Designing a minibinder against RNA polymerase subunit Rpb6

The target is Rpb6, a small subunit shared by eukaryotic RNA polymerases I, II and III.

Target sequence: MGDREKAPAGVSGAPEREPNKVRITTPYMTKYERARILGTRALQISMNAPVLVPLDGESDPLQIAIKELSQRKIPLIIRRYLPDGSFEDWSVSELISE

Its site is mostly helical, comprising K31, Y32, A35, R36, G39, T40, A42, L43, S46, M47, P61 and L62, with M1, R4, N48 and D60 in loops. The 72-residue binder faces it with two helices and the loop between them.

Starting binder: STKETFFKIAKAIFKAAGESKDYYEAEKIYKFLIEIADLVKGRVGESEDLKAVKAEVQKRLAEVQAKIAAMQ

Co-folded model of the target and the binder:
Amino acid sequence: MGDREKAPAGVSGAPEREPNKVRITTPYMTKYERARILGTRALQISMNAPVLVPLDGESDPLQIAIKELSQRKIPLIIRRYLPDGSFEDWSVSELISE
Amino acid sequence: STKETFFKIAKAIFKAAGESKDYYEAEKIYKFLIEIADLVKGRVGESEDLKAVKAEVQKRLAEVQAKIAAMQ
């Protein structure tokens, strides 16, 4: 008796650790995901990563990351783990930011 | 600066996590902040303000972990 999302024991070649192809979680970015995304990106910018949007005079890395988020330019992937141990991968640009 | 950026990130997270009852997500984000604090320390060196912010994160993590334990 296996999980509904997993291949039975002994199935050769089944990729048990790939992201779920059918995603069931919300397309909305959670508050915690937003905080991690902005924090990670702002630190990258503060360490001289290339900025992917026009600065328009802005020099604060957190404000720059917020602008990148609004323009869907942040090149990060978020992994969401489900209770059964499977996971979904979501590009930040795919998530709806409120 | 890298340290100033970290302080702004921490402040935003304190506000968001303090308004939420999703204690498992709060635990994850506080652990993330500790990792970042250690990375910032390695990059720019230790300072009293960085130590103070990391200590606050550790305190909040302990509080959230206690709430998680109380739910069981």
């Amino acid at each position: 008796m296996g999980d509904r999302e997993k291949a039975p024991a002994g199935v050769s070649g089944a990729p048990e650790r790939e992201p779920n192809k059918v995603r069931i979680t919300t397309p909305y970015m959670t508050k915690y995901e937003r905080a991690r995304i902005l924090g990670t990106r702002a630190l990258q910018i503060s360490m001289n990563a290339p900025v992917l949007v026009p600065l328009d005079g802005e020099s604060d890395p957190l404000q720059i990351a917020i602008k990148e988020l609004s323009q869907r330019k942040i090149p990060l992937i978020i992994r969401r783990y489900l209770p059964d141990g499977s996971f979904e991968d979501w590009s930040v640009s795919e998530l709806i930011s409120e | 600066s890298t340290k100033e950026t970290f302080f702004k990130i921490a402040k935003a997270i304190f506000k968001a996590a303090g308004e939420s009852k999703d204690y498992y997500e709060a635990e994850k984000i506080y652990k993330f902040l500790i990792e970042i604090a250690d990375l910032v320390k390695g990059r720019v060196g230790e300072s009293e303000d960085l130590k103070a912010v990391k200590a606050e994160v550790q305190k909040r993590l302990a509080e959230v972990q206690a709430k998680i334990a109380a739910m069981q």

All structures here come from modelling, and all effects on binding are predicted from them rather than measured. Each round mutates the current lead, the best binder so far.

Q: Round 1 puts I9V+A16R+I36W+R43L into the binder's first two helices. What happens?

A: The set is predicted to impair binding severely. Originally, binder I9 rests on target G39 and L43, I36 on target L43 and R43 on target M47, while A16 grazes target Y32. The variant cannot be placed reliably, and no single mutation can be blamed.

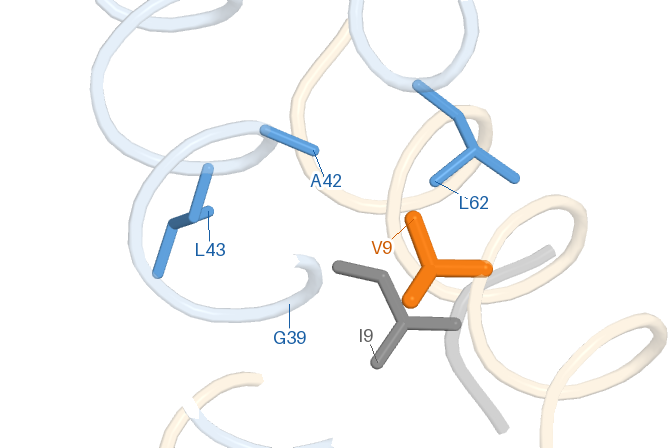
I9V beside target G39, A42, L43 and L62, with the old side chain gray, the new one orange and target residues blue. Throughout, dashed lines are the polar contacts of just the one model drawn; a bond that most other predictions lack is treated as absent in the text.

Q: How does I9S, in helix 1, fare in round 2?

A: It scores far below the starting design. Isoleucine covers target G39 and L43, whereas the serine variant finds no dependable position. A small polar side chain probably suits this nonpolar patch poorly.

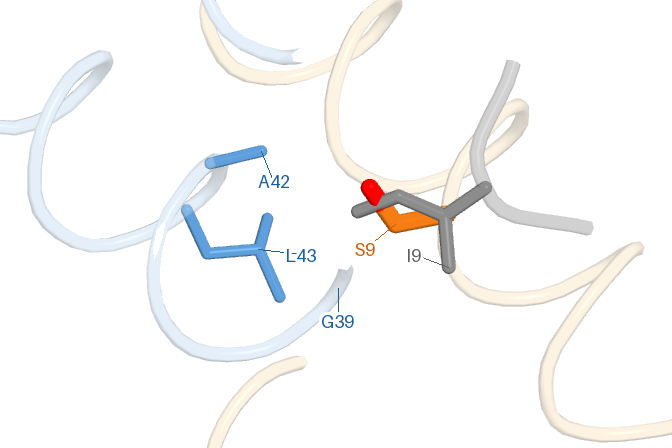
I9S with target G39, A42 and L43.

Q: Round 3 makes S20M in the connecting loop. What is the effect?

A: It is predicted to improve binding and becomes the current lead. Serine's hydrogen bond to target Y32 gives way to methionine lying against target K31, and binder F32 gains contact with target G39. Methionine plausibly helps by reaching the hydrocarbon part of that lysine.

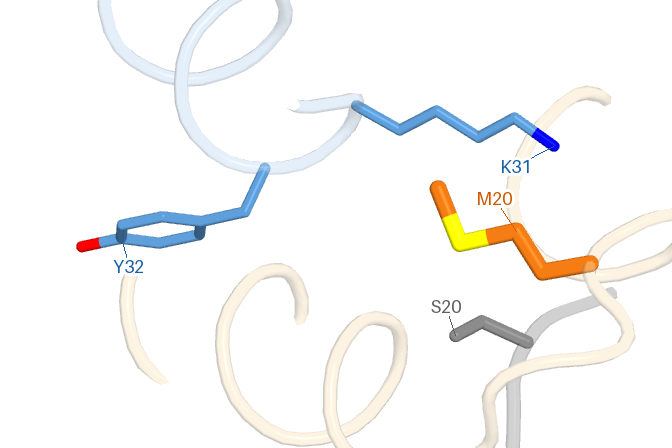
S20M with target K31 and Y32.

Q: What does V40A, in helix 2, do in round 4?

A: It is predicted to be very harmful. Binder V40 only brushes target L43, yet the alanine variant has no reliable placement. That contact hardly explains the loss; valine may instead support the binder's own fold.

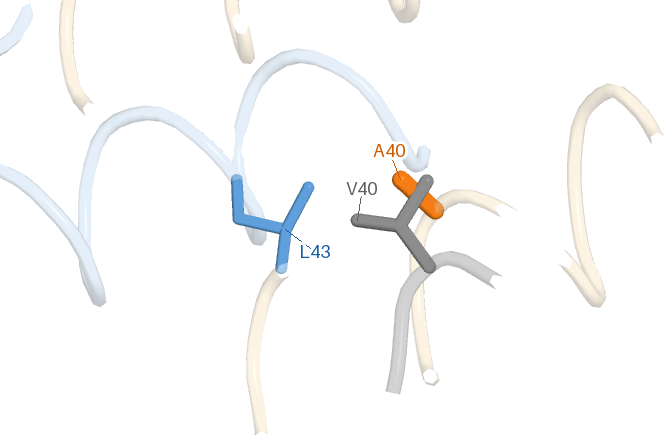
V40A with target L43.

Q: Round 5 spreads T5S+K8Q+E25I+R43E over both helices. How does it compare?

A: It underperforms badly in silico. In the current lead, T5 sits against target A42 and S46, K8 forms a salt bridge with target D60, E25 meets target K31 and Y32, and R43 meets target M47. Neutral glutamine cannot keep the salt bridge, but with four mutations and an uncertain complex, the cause stays open.

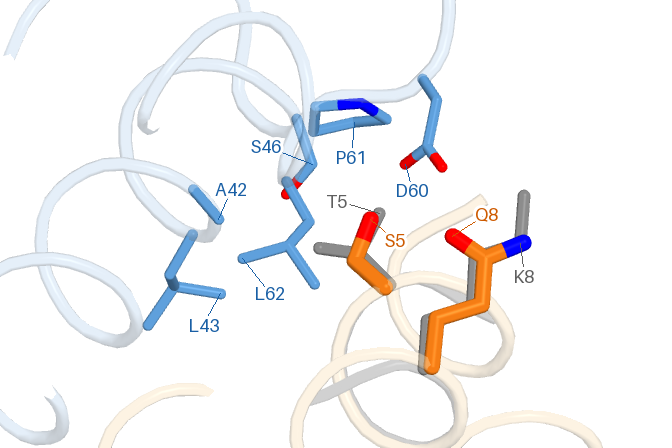
T5S+K8Q with target A42, L43, S46, D60, P61 and L62.

Q: Round 6 tries I9V alone in helix 1. What follows?

A: It outperforms the current lead in silico and is carried forward. Isoleucine touches target G39, A42 and L43; valine keeps only G39, while binder I29 gains contact with target R36. A shorter side chain that is still nonpolar may let the helices settle better. Round 1's loss therefore probably involves its other mutations.

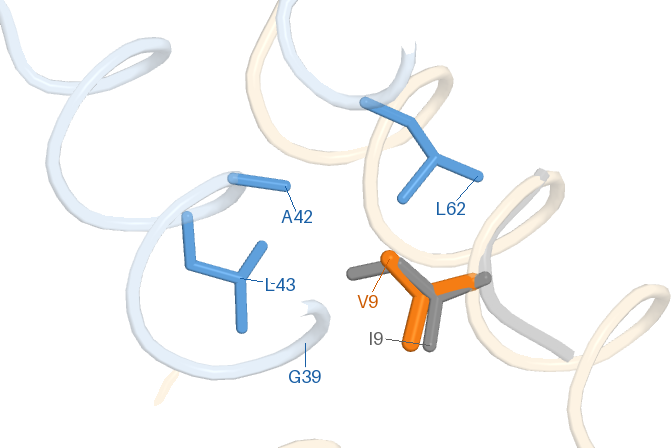
I9V with target G39, A42, L43 and L62.

Q: What comes of F6I+M20K+K28W+V40M, across both helices and the loop, in round 7?

A: Binding is predicted to be greatly impaired. Beforehand, binder M20 lies against target K31 and K28 against target Y32, while F6 and V40 skim target L43. The new lysine might repel target K31, or tryptophan might crowd target Y32, but the modelled complex is too uncertain to tell.

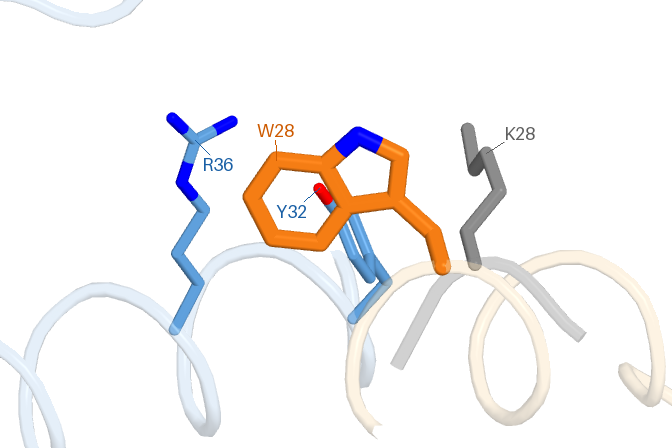
K28W with target Y32 and R36, the variant overlaid on the earlier design's pose.

Q: Round 8 makes E25I in helix 2. Where does it land?

A: It scores far below the current lead. Glutamate lightly touches target T30 and Y32; isoleucine keeps only a faint contact with Y32, and binder I29 loses target A35. These small shifts explain little, though the position may favor a charged, flexible side chain.

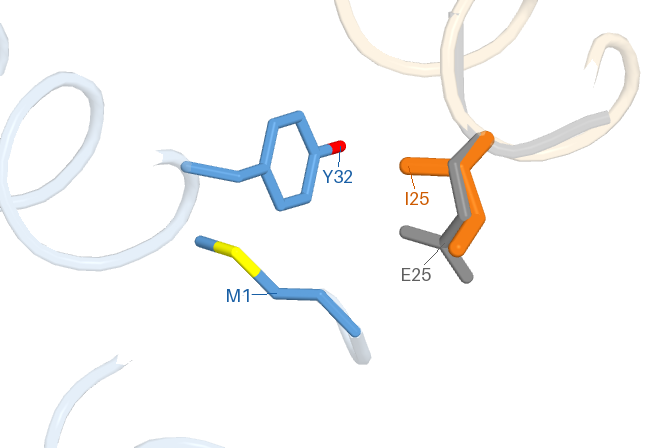
E25I with target M1 and Y32, the old binder overlaid on the new pose.

Q: In round 9, how does K8N+M20W+F32N+R43L perform?

A: The combination is predicted to be highly harmful. It replaces the binder's partners for target D60, K31, R36 and M47, respectively, and no trustworthy arrangement emerges. Losing the helix 1 salt bridge or the helix 2 aromatic ring could matter, but neither is tested alone.

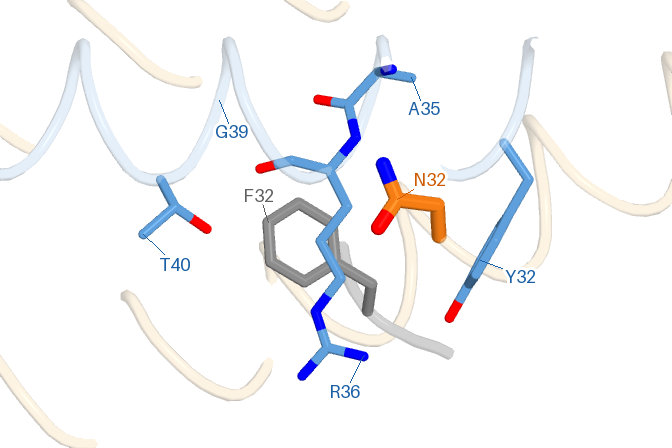
F32N with target Y32, A35, R36, G39 and T40.

Q: Round 10 introduces T2I+Y23N+L39I+R43K, all in helices. What is the result?

A: The set is predicted to be harmless but brings no gain, so it is not kept. Binder position 2 trades a hydrogen bond to target S46 for packing, and positions 2 and 43 both retain target M47. Position 39 shifts a light touch from target M47 to L43, and position 23 makes no lasting contact. Lysine's long chain plausibly stands in for arginine's.

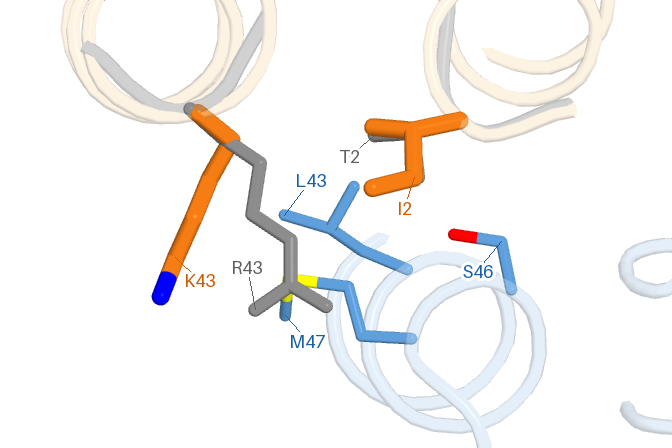
T2I+R43K with target L43, S46 and M47.

Q: What does the loop mutation M20S do in round 11?

A: It underperforms by a wide margin in silico. Serine touches target Y32 and hydrogen bonds to it, but the contact with target K31 disappears. Binder T5 also loses target P61, and binder K28 loses target Y32. Here the hydrogen bond seems a poor exchange for the packing.

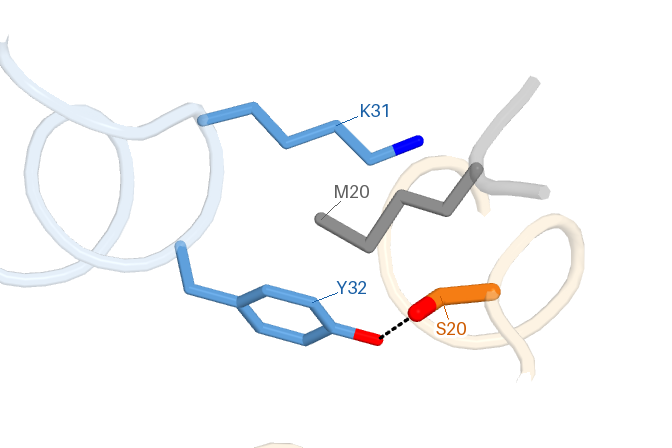
M20S with target K31 and Y32.

Q: Round 12 places I36F in helix 2. How does it fare?

A: It is predicted to impair binding sharply. Isoleucine contacts target L43; phenylalanine reaches both G39 and L43, but binder T5 loses its own contact with that leucine. The bulky ring may disturb how the two helices share this patch.

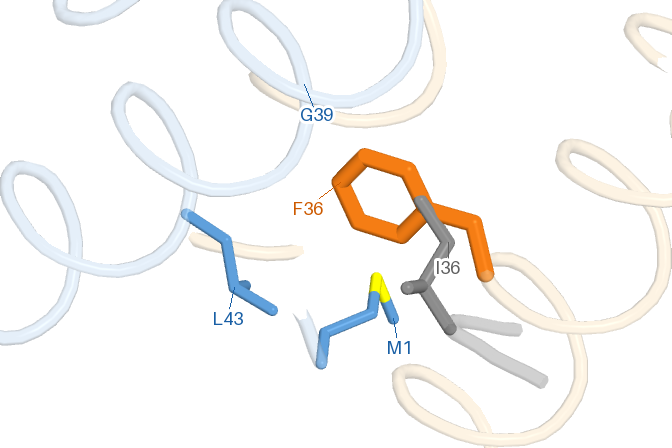
I36F with target M1, G39 and L43.

Q: What about K28R, also in helix 2, in round 13?

A: It scores about level with the current lead, which stays. Both side chains lie against target Y32, suggesting that either long, positive residue suits the aromatic ring.

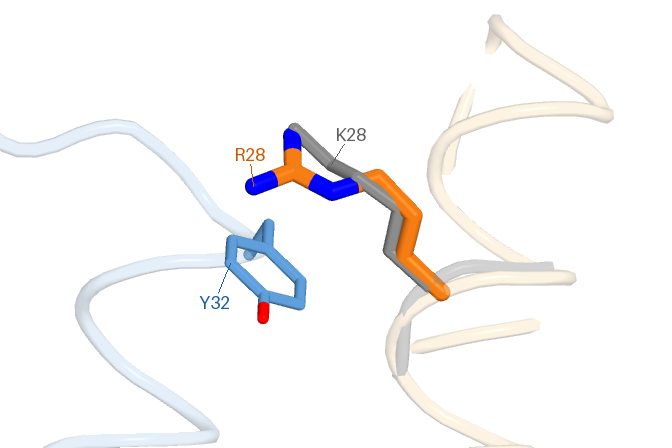
K28R with target Y32.

Q: Round 14 makes K41M in helix 2. What changes?

A: The mutation is predicted to be neutral and is not retained. Neither residue contacts the target consistently, which probably explains the tolerance. Binder I13 loses target A35 without evident cost.

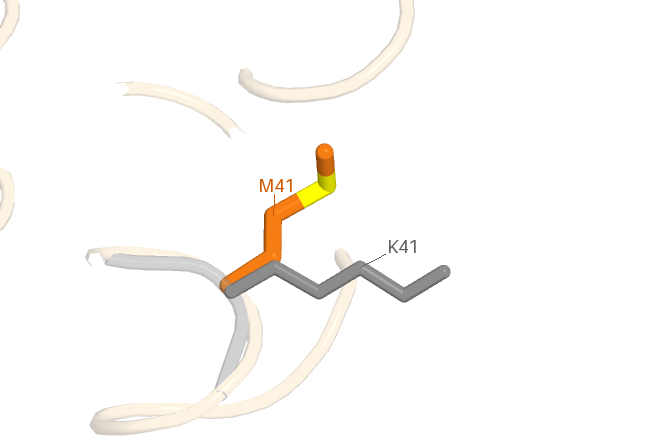
K41M, with no target residue near enough to draw.

Q: Round 15 alters helix 1 and two loop positions with A12L+A16L+M20S+S47T. How does it compare?

A: It scores above the current lead and replaces it. Binder A12 only grazes target L62, and A16 has no stable partner; as leucines, position 12 reaches target A35 and position 16 reaches target K31 and Y32. Binder S20 leaves target K31 to touch and hydrogen bond with Y32, while position 47 stays off the interface. Binder T5, I13 and K28 lose target P61, A35 and Y32, respectively.

Since M20S alone is predicted to be very harmful, L16 may be taking over methionine's role at target K31, although no variant isolates it.

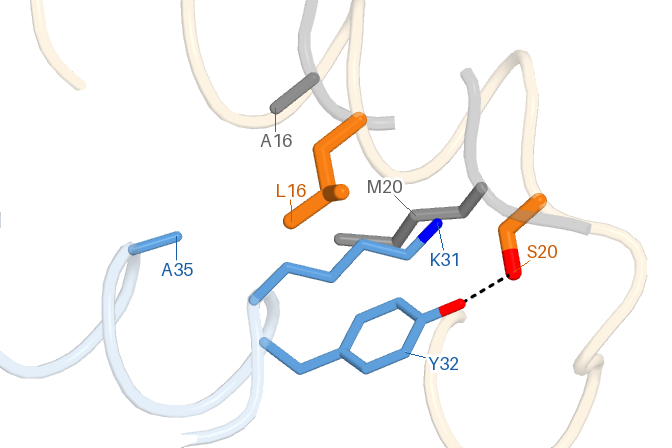
M20S+A16L with target K31, Y32 and A35.

Q: What does E25L, in helix 2, do in round 16?

A: It underperforms heavily in silico. Leucine still meets target Y32 but cannot make glutamate's hydrogen bond to the target M1 backbone. Binder L12 loses target A35, L16 loses target Y32, and S20 loses its hydrogen bond. New contacts from binder I13 to target A35 and K28 to target Y32 do not compensate, nor does a salt bridge from binder E35 to target R36. Together with E25I, this suggests that glutamate helps orient the surrounding interface.

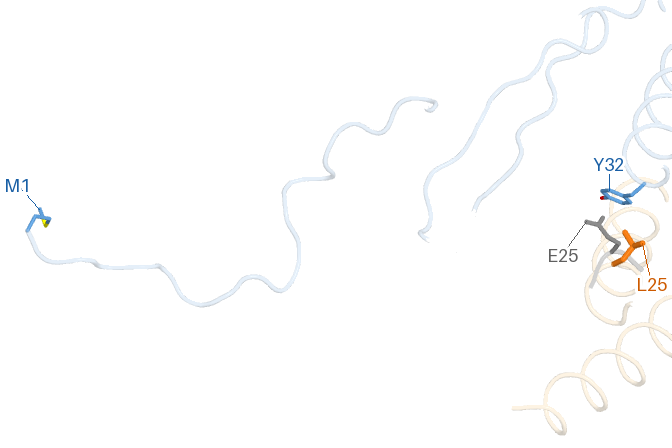
E25L with target M1 and Y32.

The best design overall comes from round 15 and differs from the start by I9V+A12L+A16L+S47T. It scores far above the start, and its interface is modelled with confidence.

Final binder: STKETFFKVAKLIFKLAGESKDYYEAEKIYKFLIEIADLVKGRVGETEDLKAVKAEVQKRLAEVQAKIAAMQ

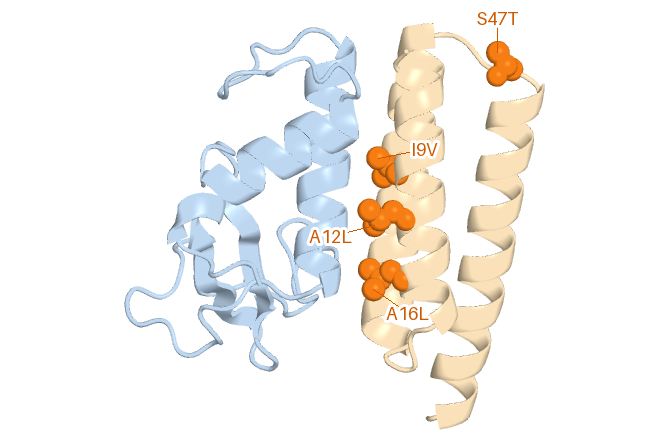
The whole final complex, with the target pale blue, the binder pale orange and side chains that differ from the start as orange spheres.

Against this target, the predictions favor a nonpolar stripe on binder helix 1: compact valine at 9 over target G39, and leucines at 12 and 16, tested only within a set, against target A35, K31 and Y32. Target K31 appears to need a hydrophobic partner, either M20 or L16. With L16 present, binder S20 can hydrogen bond to target Y32. On helix 2, they favor glutamate at 25, isoleucine at 36 and valine at 40.

The modelled interface also uses binder T2 and T5 around target S46, K8 paired with target D60, I29 on target Y32, F32 over target R36 and G39, E35 paired with target R4, and L39 and R43 on target M47, though none is tested singly. The predictions argue against serine at 9, branched hydrophobic residues at 25, phenylalanine at 36, alanine at 40, and leaving target K31 uncovered.